The target is an HK97 gp10 family phage protein from Alphaproteobacteria.

Target sequence: MLDGATKAAIAEVQPALLKAGNRMADTMRQLAEPSRDSGDLIDSITVTPGGQTTPPYSQPGGEHVVPENQVAITAGNSKVRYPHLVEYGTKKTRAHPFFWPAFRLERKKALASIKRAISKAVRKGAKNGA

Starting binder sequence: EDDDDLSDDELREESIKEINKIREKEIEKLEKKIEKNEKKGDKEKAEKLKKRLERLKKFWEKTRSIFVKIYYGVLVFFREAKRASQ

Nothing here is measured; every structure and every effect on binding is a prediction.

## Candidate 1: R55I, K62E

In the starting binder, our first template, R55 hydrogen-bonds to the backbone of target A126 and touches G129, while K62 rests on target A5. Per the run, R55I with K62E appears to compromise predicted binding severely. No reliable pose emerges, so contacts cannot explain the loss, although isoleucine cannot form arginine's side-chain hydrogen bond. The template stays.

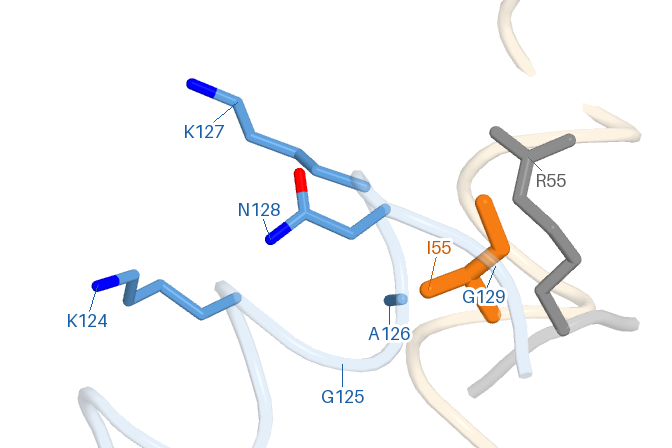
R55I, laid onto the earlier design's pose near target K124 to G129, with the old side chain gray, the new one orange and target residues blue. Throughout, dashed lines are the polar contacts of just the one model drawn; only those that persist from model to model count as bonds in the text.

## Candidate 2: F59Y, F67G, Y71D

Three aromatic residues on the binder's second helix change. F59 contacts target A5, V122, G125 and A130; F67 covers target A9, V13, I118, A121 and V122; Y71 meets target L111 and K115. With these substitutions, predicted binding suffers greatly, and none is kept. The complex cannot be modelled with confidence, but removing two rings from a largely nonpolar surface is a plausible cause.

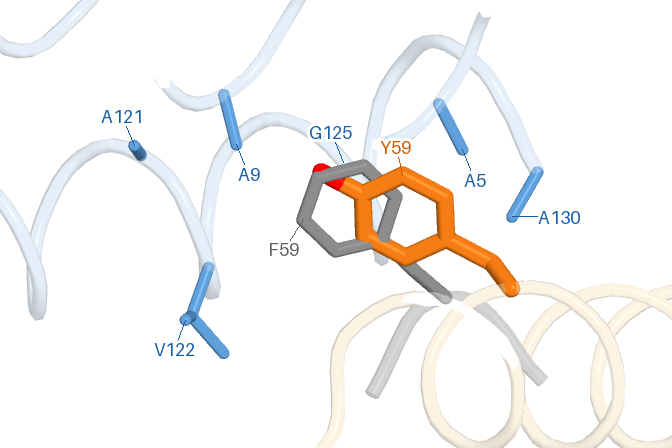
F59Y with target A5, A9, A121, V122, G125 and A130.

## Candidate 3: I22L, I66H, F67N

Alongside F67, this candidate alters I22, which reaches from the first helix to target K115, I118 and S119, and I66, which lies against target T6, I10 and N69. The variant is expected to lose affinity and is dropped. L22 loses target S119, H66 retains only target I10, and N67 only target I118. The two polar replacements probably cover this hydrophobic patch poorly.

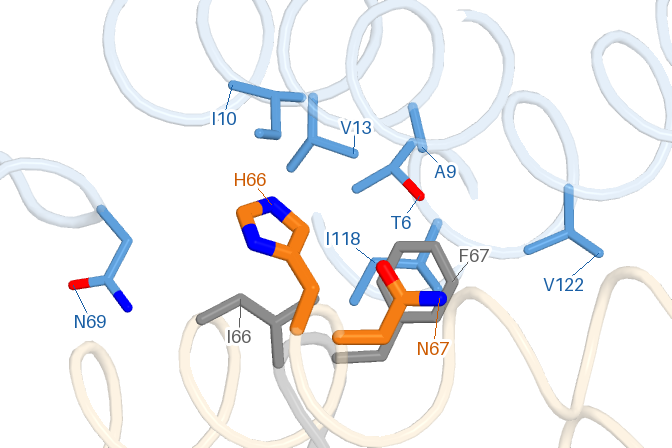
F67N and I66H with target T6, A9, I10, V13, N69, I118 and V122.

## Candidate 4: F59D, F67R

Both binder phenylalanines that touch target V122 become charged residues. The pair appears to weaken modelled binding sharply, so the template stands. D59 makes no lasting contact, and R67, though it reaches target I118 and V122, sits near the positive target R123. Lost packing and charge repulsion may both contribute.

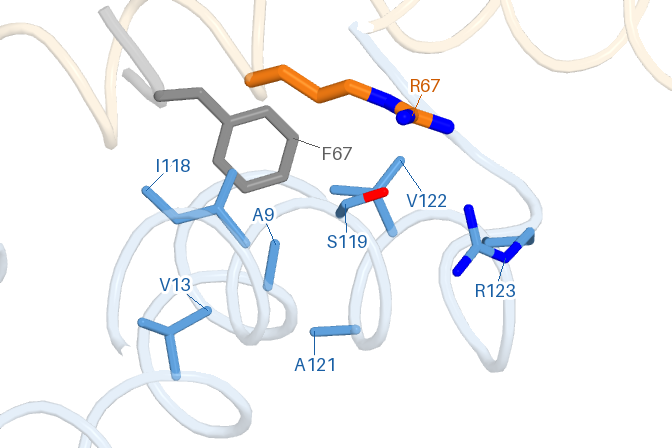
F67R among target residues including I118, V122 and R123.

## Candidate 5: E18R, F67Y, V74L

Binder E18 forms a salt bridge with target K115, F67 occupies the patch around target I118, and V74 touches target L111 and I114. With all three substitutions, predicted binding improves, and this candidate becomes the template.

R18 has no stable partner, Y67 keeps target A9, V13 and I118, and L74 adds target L17. The longer leucine may fill hydrophobic space that valine leaves open, but the gain cannot be assigned to one substitution.

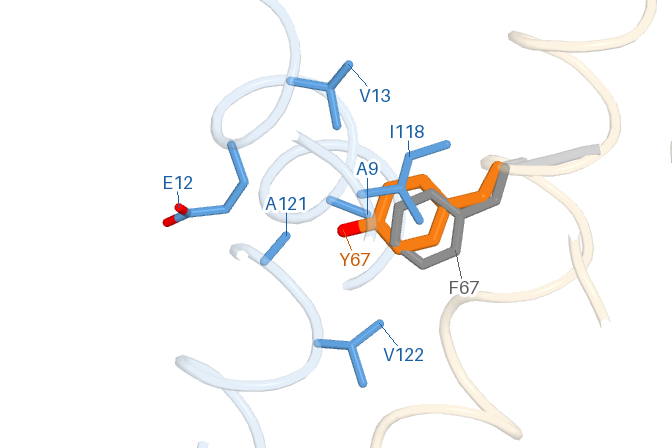
F67Y with target A9, E12, V13, I118, A121 and V122.

## Candidate 6: E1R, D3E, L74Q

In the binder's opening loop, E1 grazes target R107 and D3 forms a salt bridge with it. L74 sits against target L17, L111 and I114. This variant is predicted to lose much of its affinity and is discarded. R1 has no steady contact, E3 loses the bridge, and Q74 holds only target I114. A polar amide among aliphatic side chains is a likely cost, as is the weaker charge pairing.

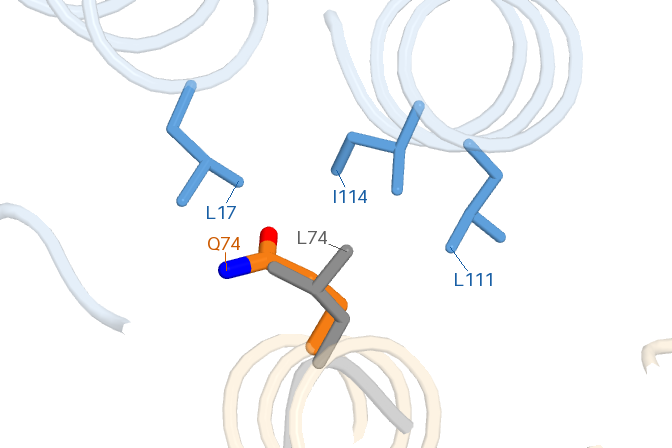
L74Q with target L17, L111 and I114.

## Candidate 7: Y67S, K69M, A84G

Binder Y67 lies on target A9, V13 and I118, binder K69 brushes target N69, and A84 rests on target W100. Per the run, the substitutions appear to compromise predicted binding heavily, leaving the template in place. S67, M69 and G84 only skim target I118, N69 and Y88, respectively. Serine is probably too small to replace the ring, and glycine may loosen the helix.

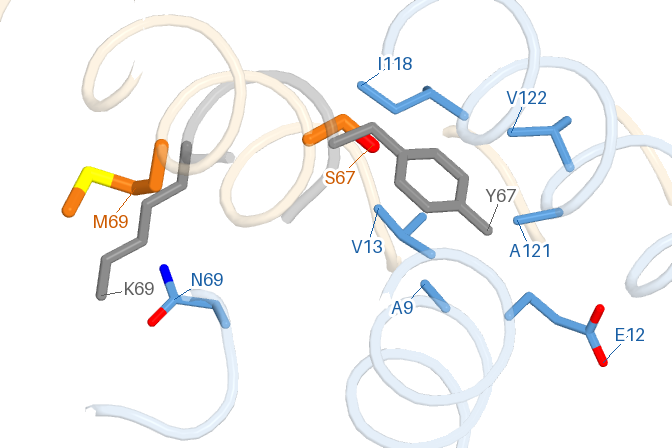
Y67S and K69M with target residues including A9, V13, N69 and I118.

## Candidate 8: F78D, S85P

Binder F78 nestles among target M24, F103, R107, A110 and L111, and S85 touches target W100. For this pair, computed binding suffers badly, and neither is kept. D78 gains a salt bridge to target R107 but otherwise retains only L111, while binder D3 and D4 lose their bridges to that arginine. P85 meets target Y88. The new charge pair seems a poor trade for a buried ring, and proline may also distort the helix end.

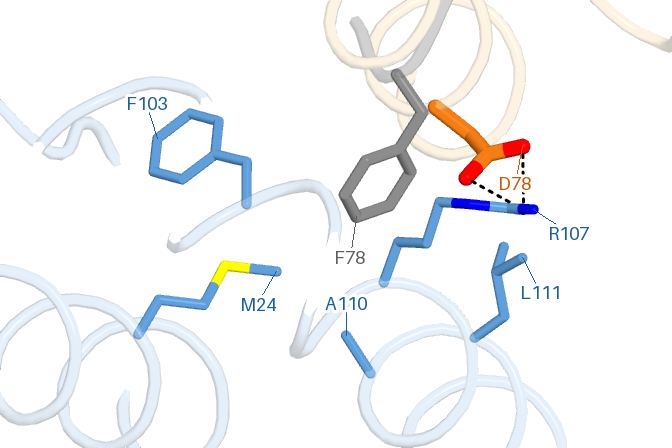
F78D with target M24, F103, R107, A110 and L111.

## Candidate 9: R52K, Y67F

Binder R52 leans on target A126 and K127, and Y67 on target A9, V13 and I118. The variant is expected to keep about the affinity of the template, which is retained. K52 touches only target A126, whereas F67 regains target A121 and V122. Either both conservative changes matter little or their effects cancel.

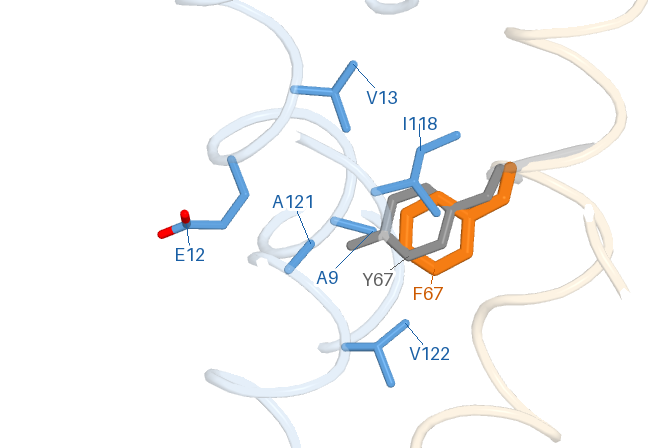
Y67F with target A9, E12, V13, I118, A121 and V122.

## Candidate 10: F78I, A81R

Binder F78 fills the site between target M24, F103 and L111; one turn along, A81 sits against target W100 and F103. These substitutions appear to undermine modelled binding severely and are set aside. I78 reaches only target F103 and L111, R81 finds no stable contact, and binder D3 loses its salt bridge. Isoleucine may underfill one site while arginine fits the other poorly.

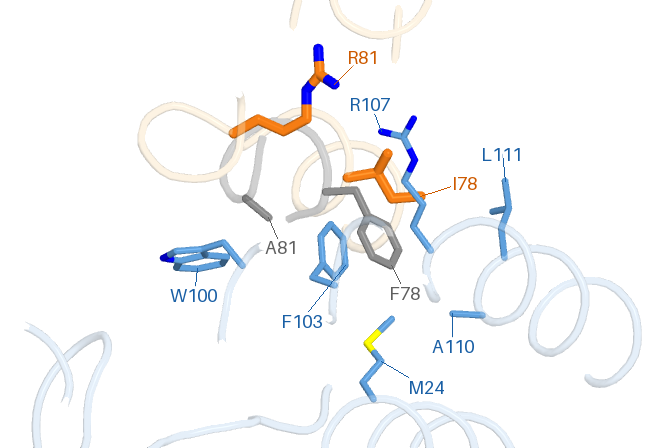
F78I and A81R with target M24, W100, F103, R107, A110 and L111.

## Candidate 11: R52K, L56V

Binder R52 contacts target A126 and K127, and L56 spans target V122 and A126. Here predicted binding suffers, and the template is unchanged. K52 merely grazes target R123, and V56 no longer reaches target V122. Since R52K also occurs in the neutral candidate 9, the shorter valine is the likelier cause, though it is not tested alone.

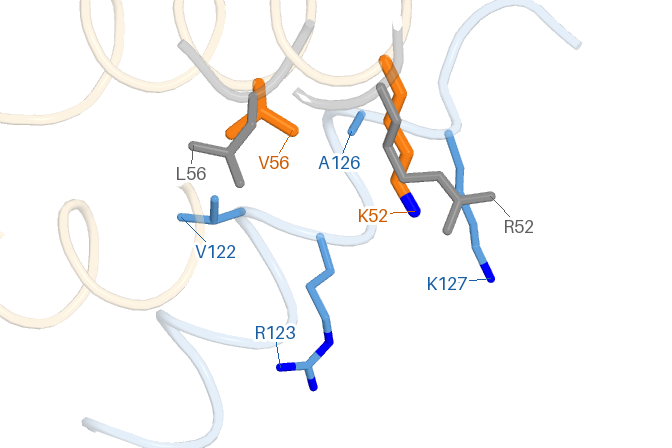
L56V and R52K with target V122, R123, A126 and K127.

## Candidate 12: E1A, A81E

Binder E1 makes glancing contact with target R107, and A81 faces target W100 and F103. The variant is predicted to lose a great deal of affinity and is not adopted. E81 keeps both aromatic partners and even adds a salt bridge to target R104, while A1 has no steady contact and binder D3 loses its bridge. The contacts explain this only partly; burying a carboxylate against aromatic rings may cost more than the new bridge returns.

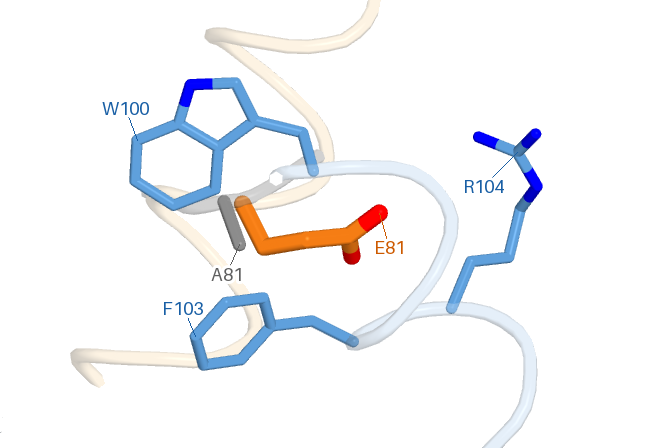
A81E with target W100, F103 and R104.

## Candidate 13: Y71E, A81M

Binder Y71 lies along target L111 and K115, and A81 against target W100 and F103. Per the run, the pair appears to compromise predicted binding greatly, so the template stays. E71 keeps only target K115. M81 still meets both rings, but the binder shifts, and its I22 loses target K115 and I118. Crowding at position 81, loss of the ring at 71, or both could displace it.

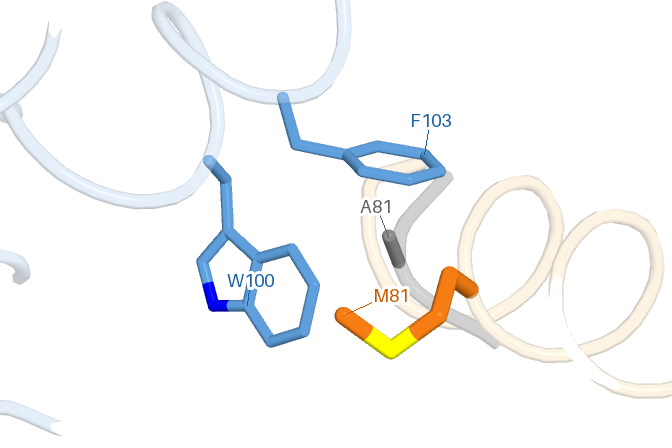
A81M with target W100 and F103.

## Candidate 14: Y67F, F77I

Binder Y67 contacts target A9, V13 and I118, and F77 contacts target W100 and F103. With these substitutions, computed binding improves, and the candidate becomes the template.

F67 exchanges target V13 for A121 and V122, and I77 touches only target F103. Binder F59 and T63 regain target A5, and K62 gains a backbone hydrogen bond to target T6. Y67F brings no net gain in candidate 9, so the smaller residue at 77 may help the helix settle, although neither substitution is isolated.

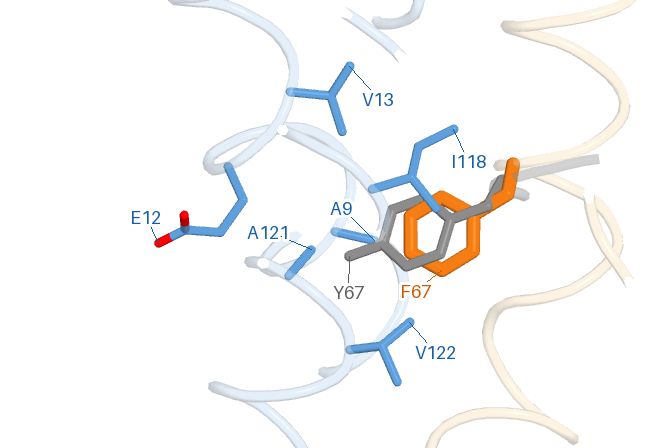
Y67F with target A9, E12, V13, I118, A121 and V122.

## Candidate 15: I22T, A84G

Binder I22 meets target K115, I118 and S119, and A84 meets target W100. This variant is expected to lose affinity and is dropped. T22 holds only target S119, G84 trades its packing for a backbone hydrogen bond to target Y88, and binder R18 approaches the like-charged target K115. Both substitutions remove nonpolar surface, which probably outweighs the new bond.

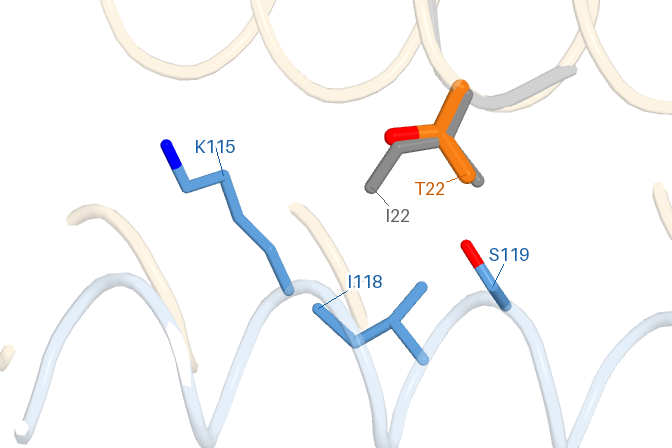
I22T with target K115, I118 and S119.

## Candidate 16: K69G, L75K

Binder K69 lightly touches target N69, and L75 rests on target L111. The substitutions appear to weaken modelled binding and are not carried forward. K75 still reaches target L111 but brings a positive charge near R107. G69 remains peripheral, while binder I66 loses target I10 and N69, and K62 loses its hydrogen bond. Repulsion and a more flexible helix are both plausible causes.

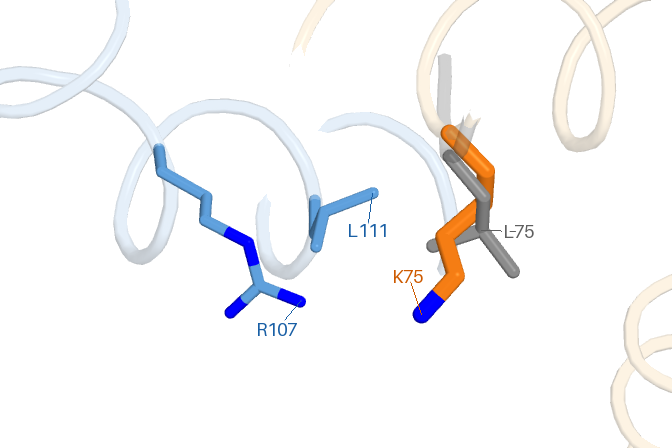
L75K with target R107 and L111.

## The final design

Candidate 14 is the best overall, with predicted binding far better than that of the starting binder. It carries E18R, V74L and F77I, with position 67 back at its original phenylalanine.

Final binder sequence: EDDDDLSDDELREESIKRINKIREKEIEKLEKKIEKNEKKGDKEKAEKLKKRLERLKKFWEKTRSIFVKIYYGLLVIFREAKRASQ

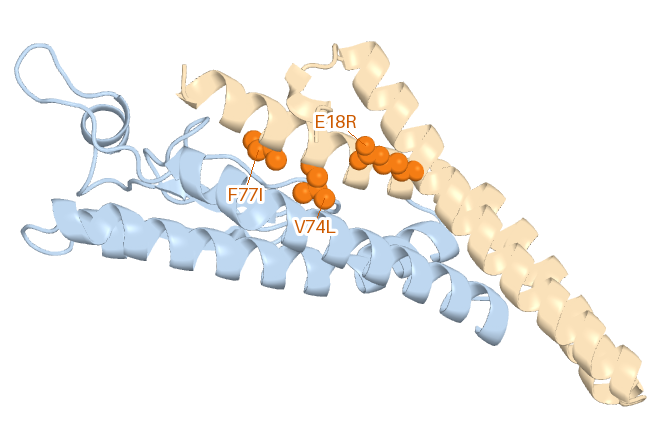
The final complex, with the target pale blue, the binder pale orange and the side chains that differ from the start as orange spheres.

## What this target wants from a binder

The predictions favor a long hydrophobic face on the binder's second helix. Aromatic residues carry much of it: F59 near target V122, phenylalanine or tyrosine at 67 over target A9 and I118, Y71 on target L111 and K115, and F78 among target M24, F103 and L111. Aliphatic residues complete it, with leucine at 56, 74 and 75, isoleucine at 66, 70 and 77, and I22 joining from the first helix. Facing target W100, alanine is favored at binder positions 81 and 84.

At the edges, the favored design pairs binder D3 and D4 with target R107 and binder E26 with target R123, and keeps the hydrogen bond from R55 to the backbone of target A126.

Because every candidate combines substitutions, rules for single positions remain inferences. The predictions disfavor polar or charged residues within the hydrophobic face, bulky residues at 81, glycine or proline in the contact helix, and added positive charge near target R107 or R123. They also favor preserving nonpolar packing over adding a salt bridge at its expense.